# Editing a minibinder against proteasome assembly chaperone 4

The target is proteasome assembly chaperone 4 from sucking lice (Anoplura), or possibly one domain of it.

Target sequence: MDFNKEEIKINPSTIGVYTFTTNVAERQIKFEVLKFKDSIFVWIGEKHMRVFNDLSLSTLFPKTMEPIGTKIMGDQTNLTSSNIANKLSKKLSKPVYVSFNLVDDRLTVAVVNSKLAEEIKNNPQFF

The site is a largely hydrophobic surface of strands and loops. The target's strands supply Val17, Glu32, Leu34, Phe41, Trp43, Leu55, Leu57, Ile72, Met73 and Tyr97, while its loops add Phe36, Arg50, Val51, Phe52 and Gly74. The binder is a helical protein of 76 residues that meets this surface mainly with its third and fourth helices.

Starting binder: SYIEKAFKVMERMIKKLEKDKGFLSKKRIKEIKEKYDEAKKTGNFESIMGFLLNTLIEKRSEKYLEMFLREISAVN

Predicted starting complex, target first:
């Protein structure tokens, strides 16, 4: 007999999920941070539009701790998620995956970077 | 060759998800398999990759999400 509910809470998996929002003009931007044992995944998009069209990974060179970003999925000419991942990877000293699913303009990216920095400063336990 | 490896990673993930009884509904597994088959016919690996990632995030499965991310990023 299947006891699953409409809310679909199936597994007692380890969840390091942290969610927050910010605004750019009149758009609400949502962040979802999943903390893994040795890496971080960040999804960034409009609060009410669940889209997954982009993914980058940044890792650090062992000796220099300089980040290297690689685009895994999405428009290869758009470096925004790779750049965000590089900044986060350097700041957090760990691999970072970033999925950036917003219209890519200068104001939006600046607000996204600022909000991430603020949240890392104020709530470091989730990164 | 890279595309073929990406589809193999996704196929392997789908098989793991199917064997993990109770994690995803039979309906969701069927939907994933249909999207995989469509993506393979059209060569649009990004559509099925995005669908799988979104599913794993919605289920908040650290285990499967981390495993999938690690495997798909290593396909180079």
């Amino acid at each position: 007999m299947d006891f699953n509910k409409e809310e679909i809470k199936i597994n007692p998996s380890t969840i390091g999920v942290y969610t927050f929002t910010t605004n750019v003009a009149e758009r609400q931007i949502k962040f979802e941070v999943l903390k893994f044992k040795d890496s971080i995944f960040v999804w960034i998009g409009e609060k009410h539009m669940r889209v997954f069209n982009d993914l980058s990974l940044s890792t650090l060179f062992p000796k220099t701790m300089e980040p290297i970003g690689t685009k895994i999925m999405g428009d290869q000419t758009n470096l925004t998620s790779s750049n965000i991942a590089n900044k986060l990877s350097k700041k957090l000293s760990k691999p970072v995956y970033v999925s950036f699913n917003l219209v890519d303009d200068r104001l939006t990216v600046a607000v996204v970077n600022s909000k991430l920095a603020e949240e890392i400063k104020n709530n470091p336990q989730f990164f | 060759s890279y595309i073929e490896k990406a589809f193999k990673v996704m196929e392997r993930m789908i098989k793991k998800l199917e064997k993990d009884k109770g994690f995803l509904s039979k309906k969701r597994i069927k939907e994933i398999k249909e999207k995989y088959d469509e993506a393979k016919k059209t060569g649009n690996f990004e559509s099925i990759m995005g669908f799988l990632l979104n599913t794993l995030i919605e289920k908040r499965s650290e285990k499967y999400l981390e495993m999938f991310l690690r495997e798909i990023s290593a396909v180079n």

Nothing here is measured: every structure and outcome is a computed prediction. Each variant is made from, and compared with, the parent sequence, meaning the best design up to that point.

## Glu66 to Asp

Q: If we change Glu66 to Asp, do we lose affinity?

A: Yes, predicted affinity falls. Glu66, on binder helix 4, rests against target Phe36. Asp keeps the negative charge but is one carbon shorter and only grazes the ring, so the lost reach may explain the drop. The parent sequence keeps Glu66.

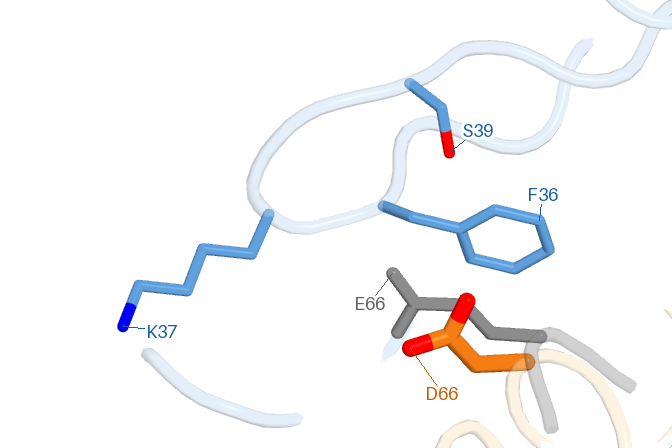
Glu66 to Asp near target Phe36, Lys37 and Ser39, with the old side chain gray, the new one orange and target residues blue. Throughout, dashed lines are the polar contacts of just the one model drawn; the description keeps to bonds found in a majority of the models.

## Ile72 to Tyr

Q: Is it true that changing binder Ile72 to Tyr would leave binding unaffected?

A: No, predicted binding drops sharply. This helix 4 residue lightly brushes the target's own Ile72. With Tyr, the binder cannot be placed reliably, so there are no new contacts to interpret. The larger ring may simply not fit. The edit is dropped.

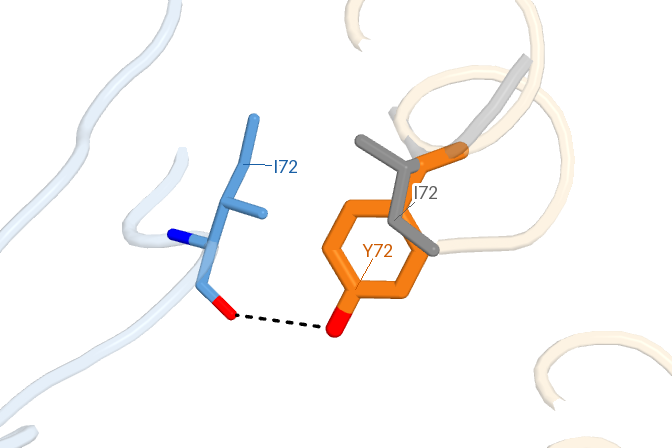
Binder Ile72 to Tyr beside target Ile72.

## Arg60 to Phe

Q: Is Arg60 to Phe likely to harm binding?

A: Yes, it is predicted to be harmful. Arg60, in the binder loop between helices 3 and 4, lies against target Val17. Phe meets target Gly16 and Leu34 instead. These contacts apparently do not make up for losing a flexible, positively charged side chain, and Arg60 stays.

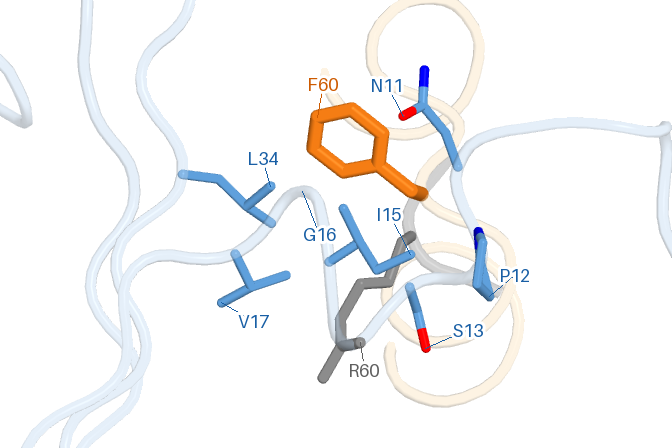
Arg60 to Phe among target residues including Gly16, Val17 and Leu34.

## Arg70 to Glu

Q: If Arg70 to Glu were made, would you call the result a stronger or weaker binder?

A: Weaker, by prediction. Either side chain at this helix 4 position only skims target Tyr97, and elsewhere binder Asn54 gains packing against target Arg50. The edit reverses a charge, but the contacts do not explain the loss. Arg70 is retained.

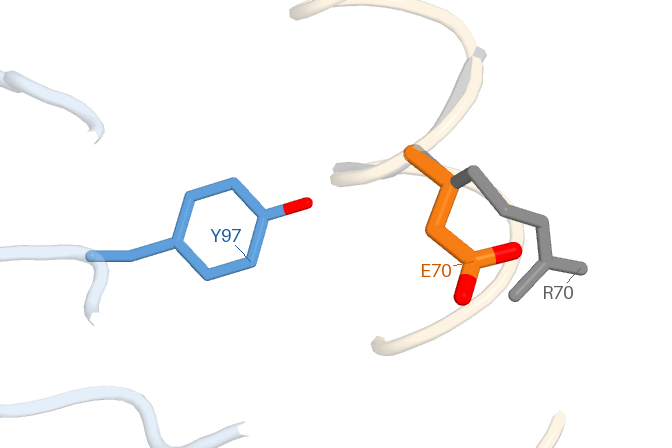
Arg70 to Glu beside target Tyr97.

## Met49 to Leu and Asn76 to Leu

Q: Is the variant with Met49 to Leu and Asn76 to Leu an upgrade or a downgrade for binding?

A: A predicted downgrade. On binder helix 3, Leu49 sits against target Met73 as Met49 does. At the binder's end, Asn76 hardly reaches target Thr70, whereas Leu76 settles on target Ile72. Binder Asn54 also gains packing with target Arg50, and binder Arg60 forms a salt bridge with target Glu32. These added contacts leave the decline unexplained, and neither edit can be blamed alone. Both are dropped.

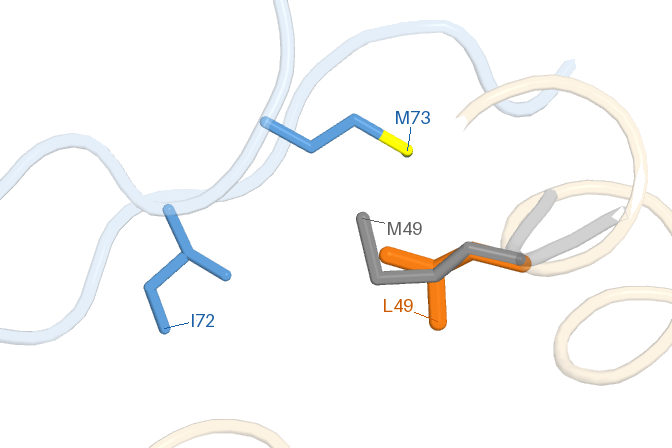
Met49 to Leu near target Ile72 and Met73.

## Asn54 to Leu

Q: How would you characterise the binding outcome of Asn54 to Leu?

A: Improved binding is predicted. Asn54, on binder helix 3, hydrogen bonds to target Arg50 and touches Phe52. Leu gives up that bond but nestles against target Arg50, Val51 and Phe52, while binder Ile57 gains contact with target Trp43. Broad nonpolar coverage of this loop seems to be worth more than the hydrogen bond. Leu54 enters the parent sequence.

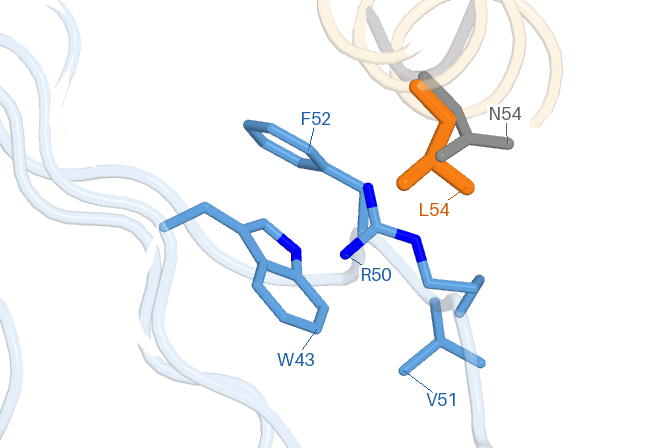
Asn54 to Leu with target Trp43, Arg50, Val51 and Phe52.

## Tyr2 to Arg and Leu53 to Ala

Q: If we change Tyr2 to Arg and Leu53 to Ala, do we lose affinity?

A: No, we are predicted to gain it. Tyr2, on binder helix 1, grazes target Ile72, while Arg2 has no lasting contact with the target. On helix 3, Ala53 still meets target Phe52 despite being much smaller than Leu. A small residue might let the helix sit more comfortably against that ring, but the two edits are not tested separately. Both join the parent sequence.

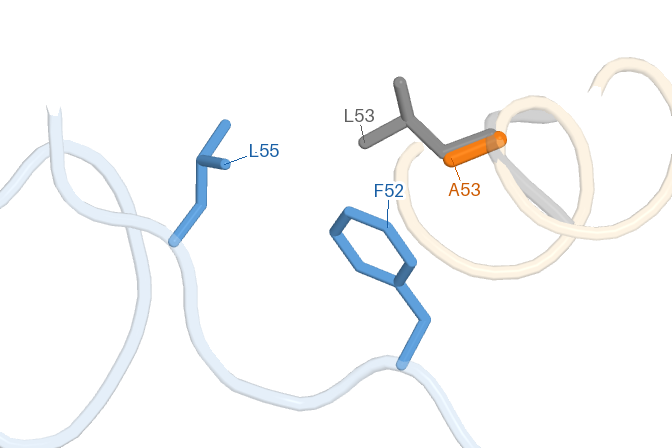
Leu53 to Ala near target Phe52 and Leu55.

## Ala53 to Asn and Glu62 to Asp

Q: Is it true that Ala53 to Asn with Glu62 to Asp would leave binding unaffected?

A: No, modelled binding drops. Binder position 53 still contacts target Phe52, and position 62, on helix 4, still contacts target Phe36, but the binder shifts on the target. A polar amide beside one ring or a shorter acid beside the other could be responsible. Neither edit is kept.

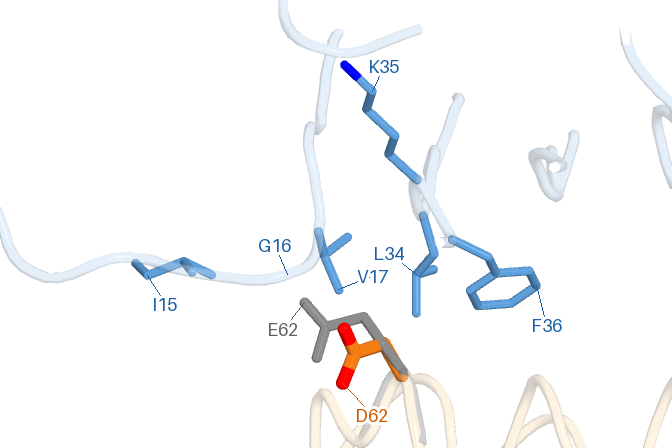
Glu62 to Asp among target residues including Leu34, Lys35 and Phe36.

## Leu54 to Thr

Q: Is Leu54 to Thr likely to be harmful to binding?

A: Yes, harm is expected. In the parent sequence, Leu54 lies against target Val51 and Phe52, whereas Thr makes only glancing contact with Phe52. Thr, like the original Asn, is smaller and more polar than Leu, which suggests that this patch prefers a sizeable hydrophobic partner. Leu54 stays.

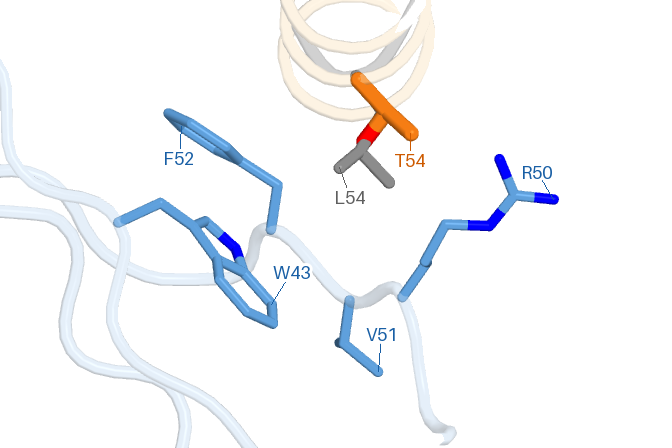
Leu54 to Thr with target Trp43, Arg50, Val51 and Phe52.

## Glu66 to Ile

Q: Would Glu66 to Ile give a stronger or weaker binder?

A: A much weaker one, as computed. Both side chains lean on target Phe36, so the contacts do not account for the loss. Ile removes a negative charge and branches close to the helix backbone, and either could matter. An aromatic neighbour does not always call for a hydrophobic residue. The edit is discarded.

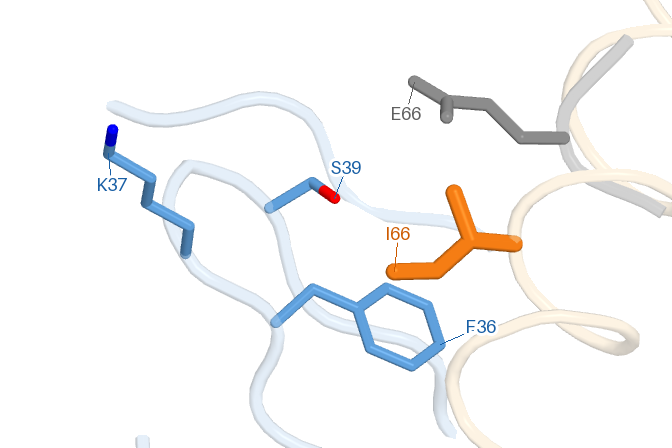
Glu66 to Ile near target Phe36, Lys37 and Ser39.

## Glu58 to Lys and Ser73 to Lys

Q: For binding, is the variant with Glu58 to Lys and Ser73 to Lys an upgrade or a downgrade?

A: A downgrade, by prediction. Glu58, on binder helix 3, just reaches target Arg50, and Lys58 loses that touch. On helix 4, Ser73 brushes target Leu57, Ile72 and Tyr97, while Lys73 presses more fully on the first two. Binder Ile57 also picks up target Glu32. A positive charge near target Arg50 may outweigh the extra packing, though either edit could be at fault. The parent sequence is unchanged.

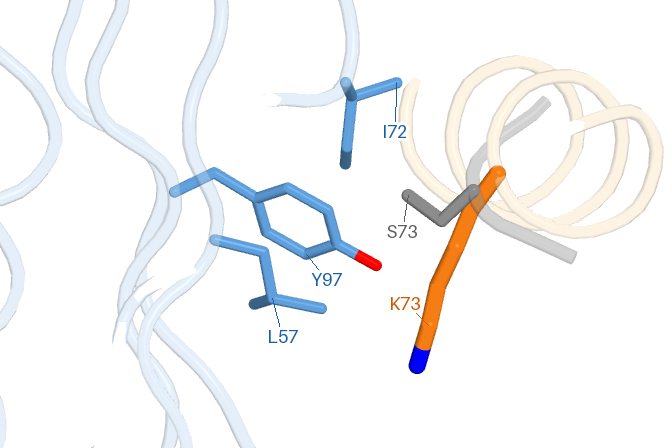
Ser73 to Lys with target Leu57, Ile72 and Tyr97.

## Glu66 to Trp and Leu69 to Met

Q: What is the binding outcome of Glu66 to Trp with Leu69 to Met?

A: Severely impaired binding is predicted. In the parent sequence, Glu66 touches target Phe36, and its helix 4 neighbour Leu69 fits among target Phe36, Phe41, Leu55 and Tyr97. The variant has no dependable bound arrangement. Bulky, uncharged Trp or flexible Met could upset this region, but their effects cannot be separated. Both edits are dropped.

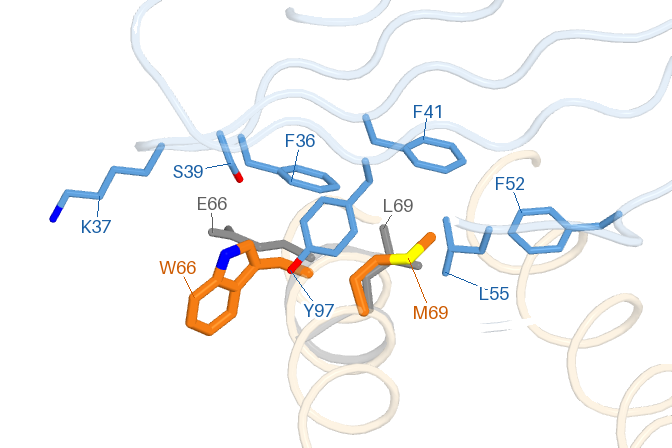
Glu66 to Trp and Leu69 to Met among target residues including Phe36, Phe41, Leu55 and Tyr97.

## Glu46 to Gln

Q: If we change Glu46 to Gln, do we lose affinity?

A: No, predicted affinity is about the same. Glu46, on binder helix 3, rests on target Met73 and hydrogen bonds to the backbone of Gly74. Gln keeps the packing without the bond, suggesting that the bond and the charge add little. With no clear gain, Glu46 stays.

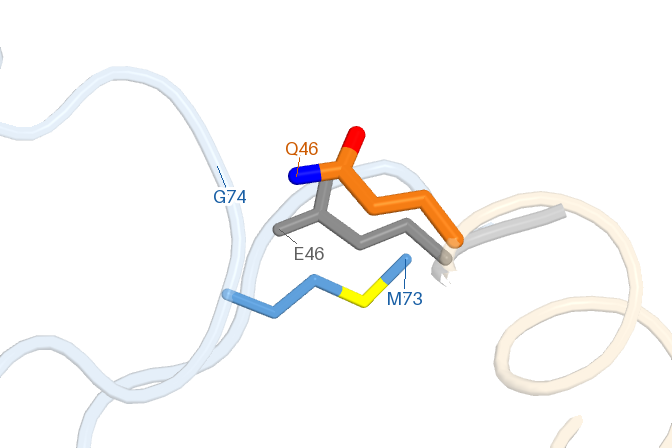
Glu46 to Gln beside target Met73 and Gly74.

## Glu66 to Asp, with Arg2, Ala53 and Leu54 present

Q: Is it true that Glu66 to Asp would leave binding of this parent sequence unaffected?

A: Yes, predicted binding is essentially unaffected. Here Asp stays against target Phe36 as Glu does, whereas in the starting binder it only grazes the ring. That may explain why the same edit costs something there and little here. Glu66 is retained.

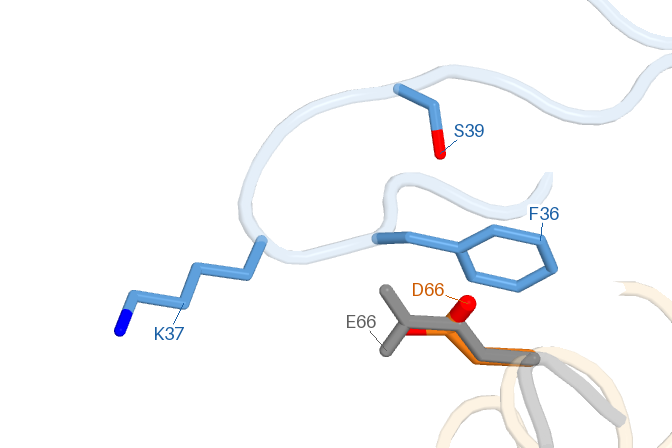
Glu66 to Asp near target Phe36, Lys37 and Ser39.

## Glu66 to Gln

Q: Is Glu66 to Gln likely to harm binding?

A: Yes, the prediction is unfavorable. Gln preserves the contact with target Phe36, but the binder moves on the target. Since Gln is close to Glu in size and Asp is tolerated in this parent sequence, the negative charge appears to matter. Nearby target Lys37 is a possible reason, although no salt bridge to it is seen. The edit is dropped.

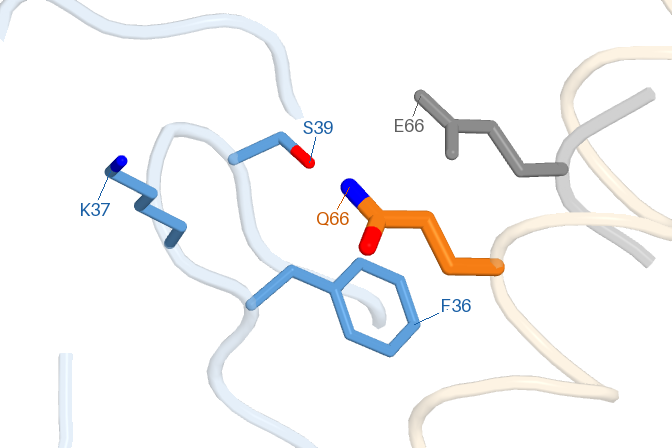
Glu66 to Gln near target Phe36, Lys37 and Ser39.

## Phe51 to Glu

Q: If Phe51 to Glu were made, would you call the result a stronger or weaker binder?

A: Much stronger, by prediction. Phe51, on binder helix 3, has no consistent contact with the target, but Glu51 forms a salt bridge with target Arg50. Binder Glu58 now also lies against that arginine, and binder Ile57 meets target Glu32. The new charge pairing plausibly drives the gain, even though positively charged binder Arg28 ends up close to target Arg50. Glu51 joins the parent sequence.

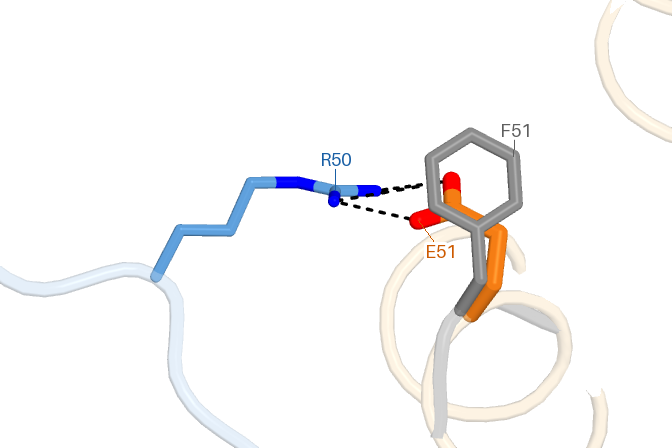
Phe51 to Glu beside target Arg50.

## Glu46 to Gln, with Glu51 present

Q: For binding, is the Glu46 to Gln variant of this parent sequence an upgrade or a downgrade?

A: Neither; it is a predicted sideways move. Gln again holds on to target Met73 and loses the hydrogen bond to the target's Gly74 backbone, supporting the idea that this bond is dispensable. Glu46 stays.

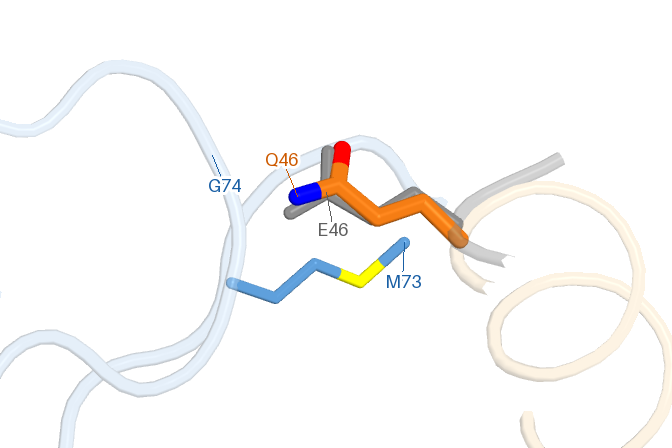
Glu46 to Gln beside target Met73 and Gly74.

## Tyr2 to Arg, Phe51 to Glu, Leu53 to Ala and Asn54 to Leu together

The best design carries these four edits. It is predicted to bind far better than the starting binder, and its interface is modelled with confidence.

Final binder: SRIEKAFKVMERMIKKLEKDKGFLSKKRIKEIKEKYDEAKKTGNFESIMGELALTLIEKRSEKYLEMFLREISAVN

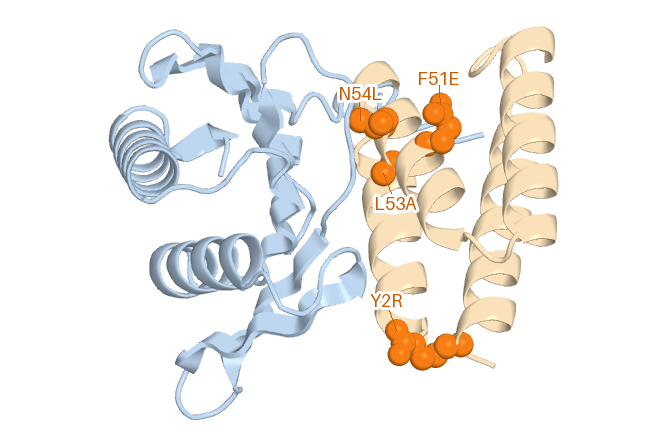
The whole final complex, with the target pale blue, the binder pale orange and the side chains that differ from the start as orange spheres.

## What this target wants from a binder

The predictions favor a hydrophobic centre bordered by well-placed charges. On binder helix 3, Leu54 covers the target's Arg50 to Phe52 loop and does better than Asn or Thr, while Ile57 lies against target Glu32, Phe41, Trp43 and Phe52. Ala suffices at binder position 53, although its benefit cannot be separated from that of Arg2. On helix 4, Leu65 and Leu69 share target Phe36 and Phe41. Binder Met49 and Glu46 cover target Met73, with Gln serving about as well at 46.

The largest predicted gain comes from an acid at binder position 51, which pairs with target Arg50, as binder Glu58 also does in the final design. The predictions likewise favor an acid at binder position 66, beside target Phe36, and Arg at 60, which ends up paired with target Glu32.

They argue against uncharged residues at binder position 66, Phe at 60, Glu at 70 and Tyr at 72. Lys at 58 and Met at 69 also merit caution, though each is tested only alongside another edit. Extra contacts alone are a poor guide, since several variants gain them and still lose predicted affinity.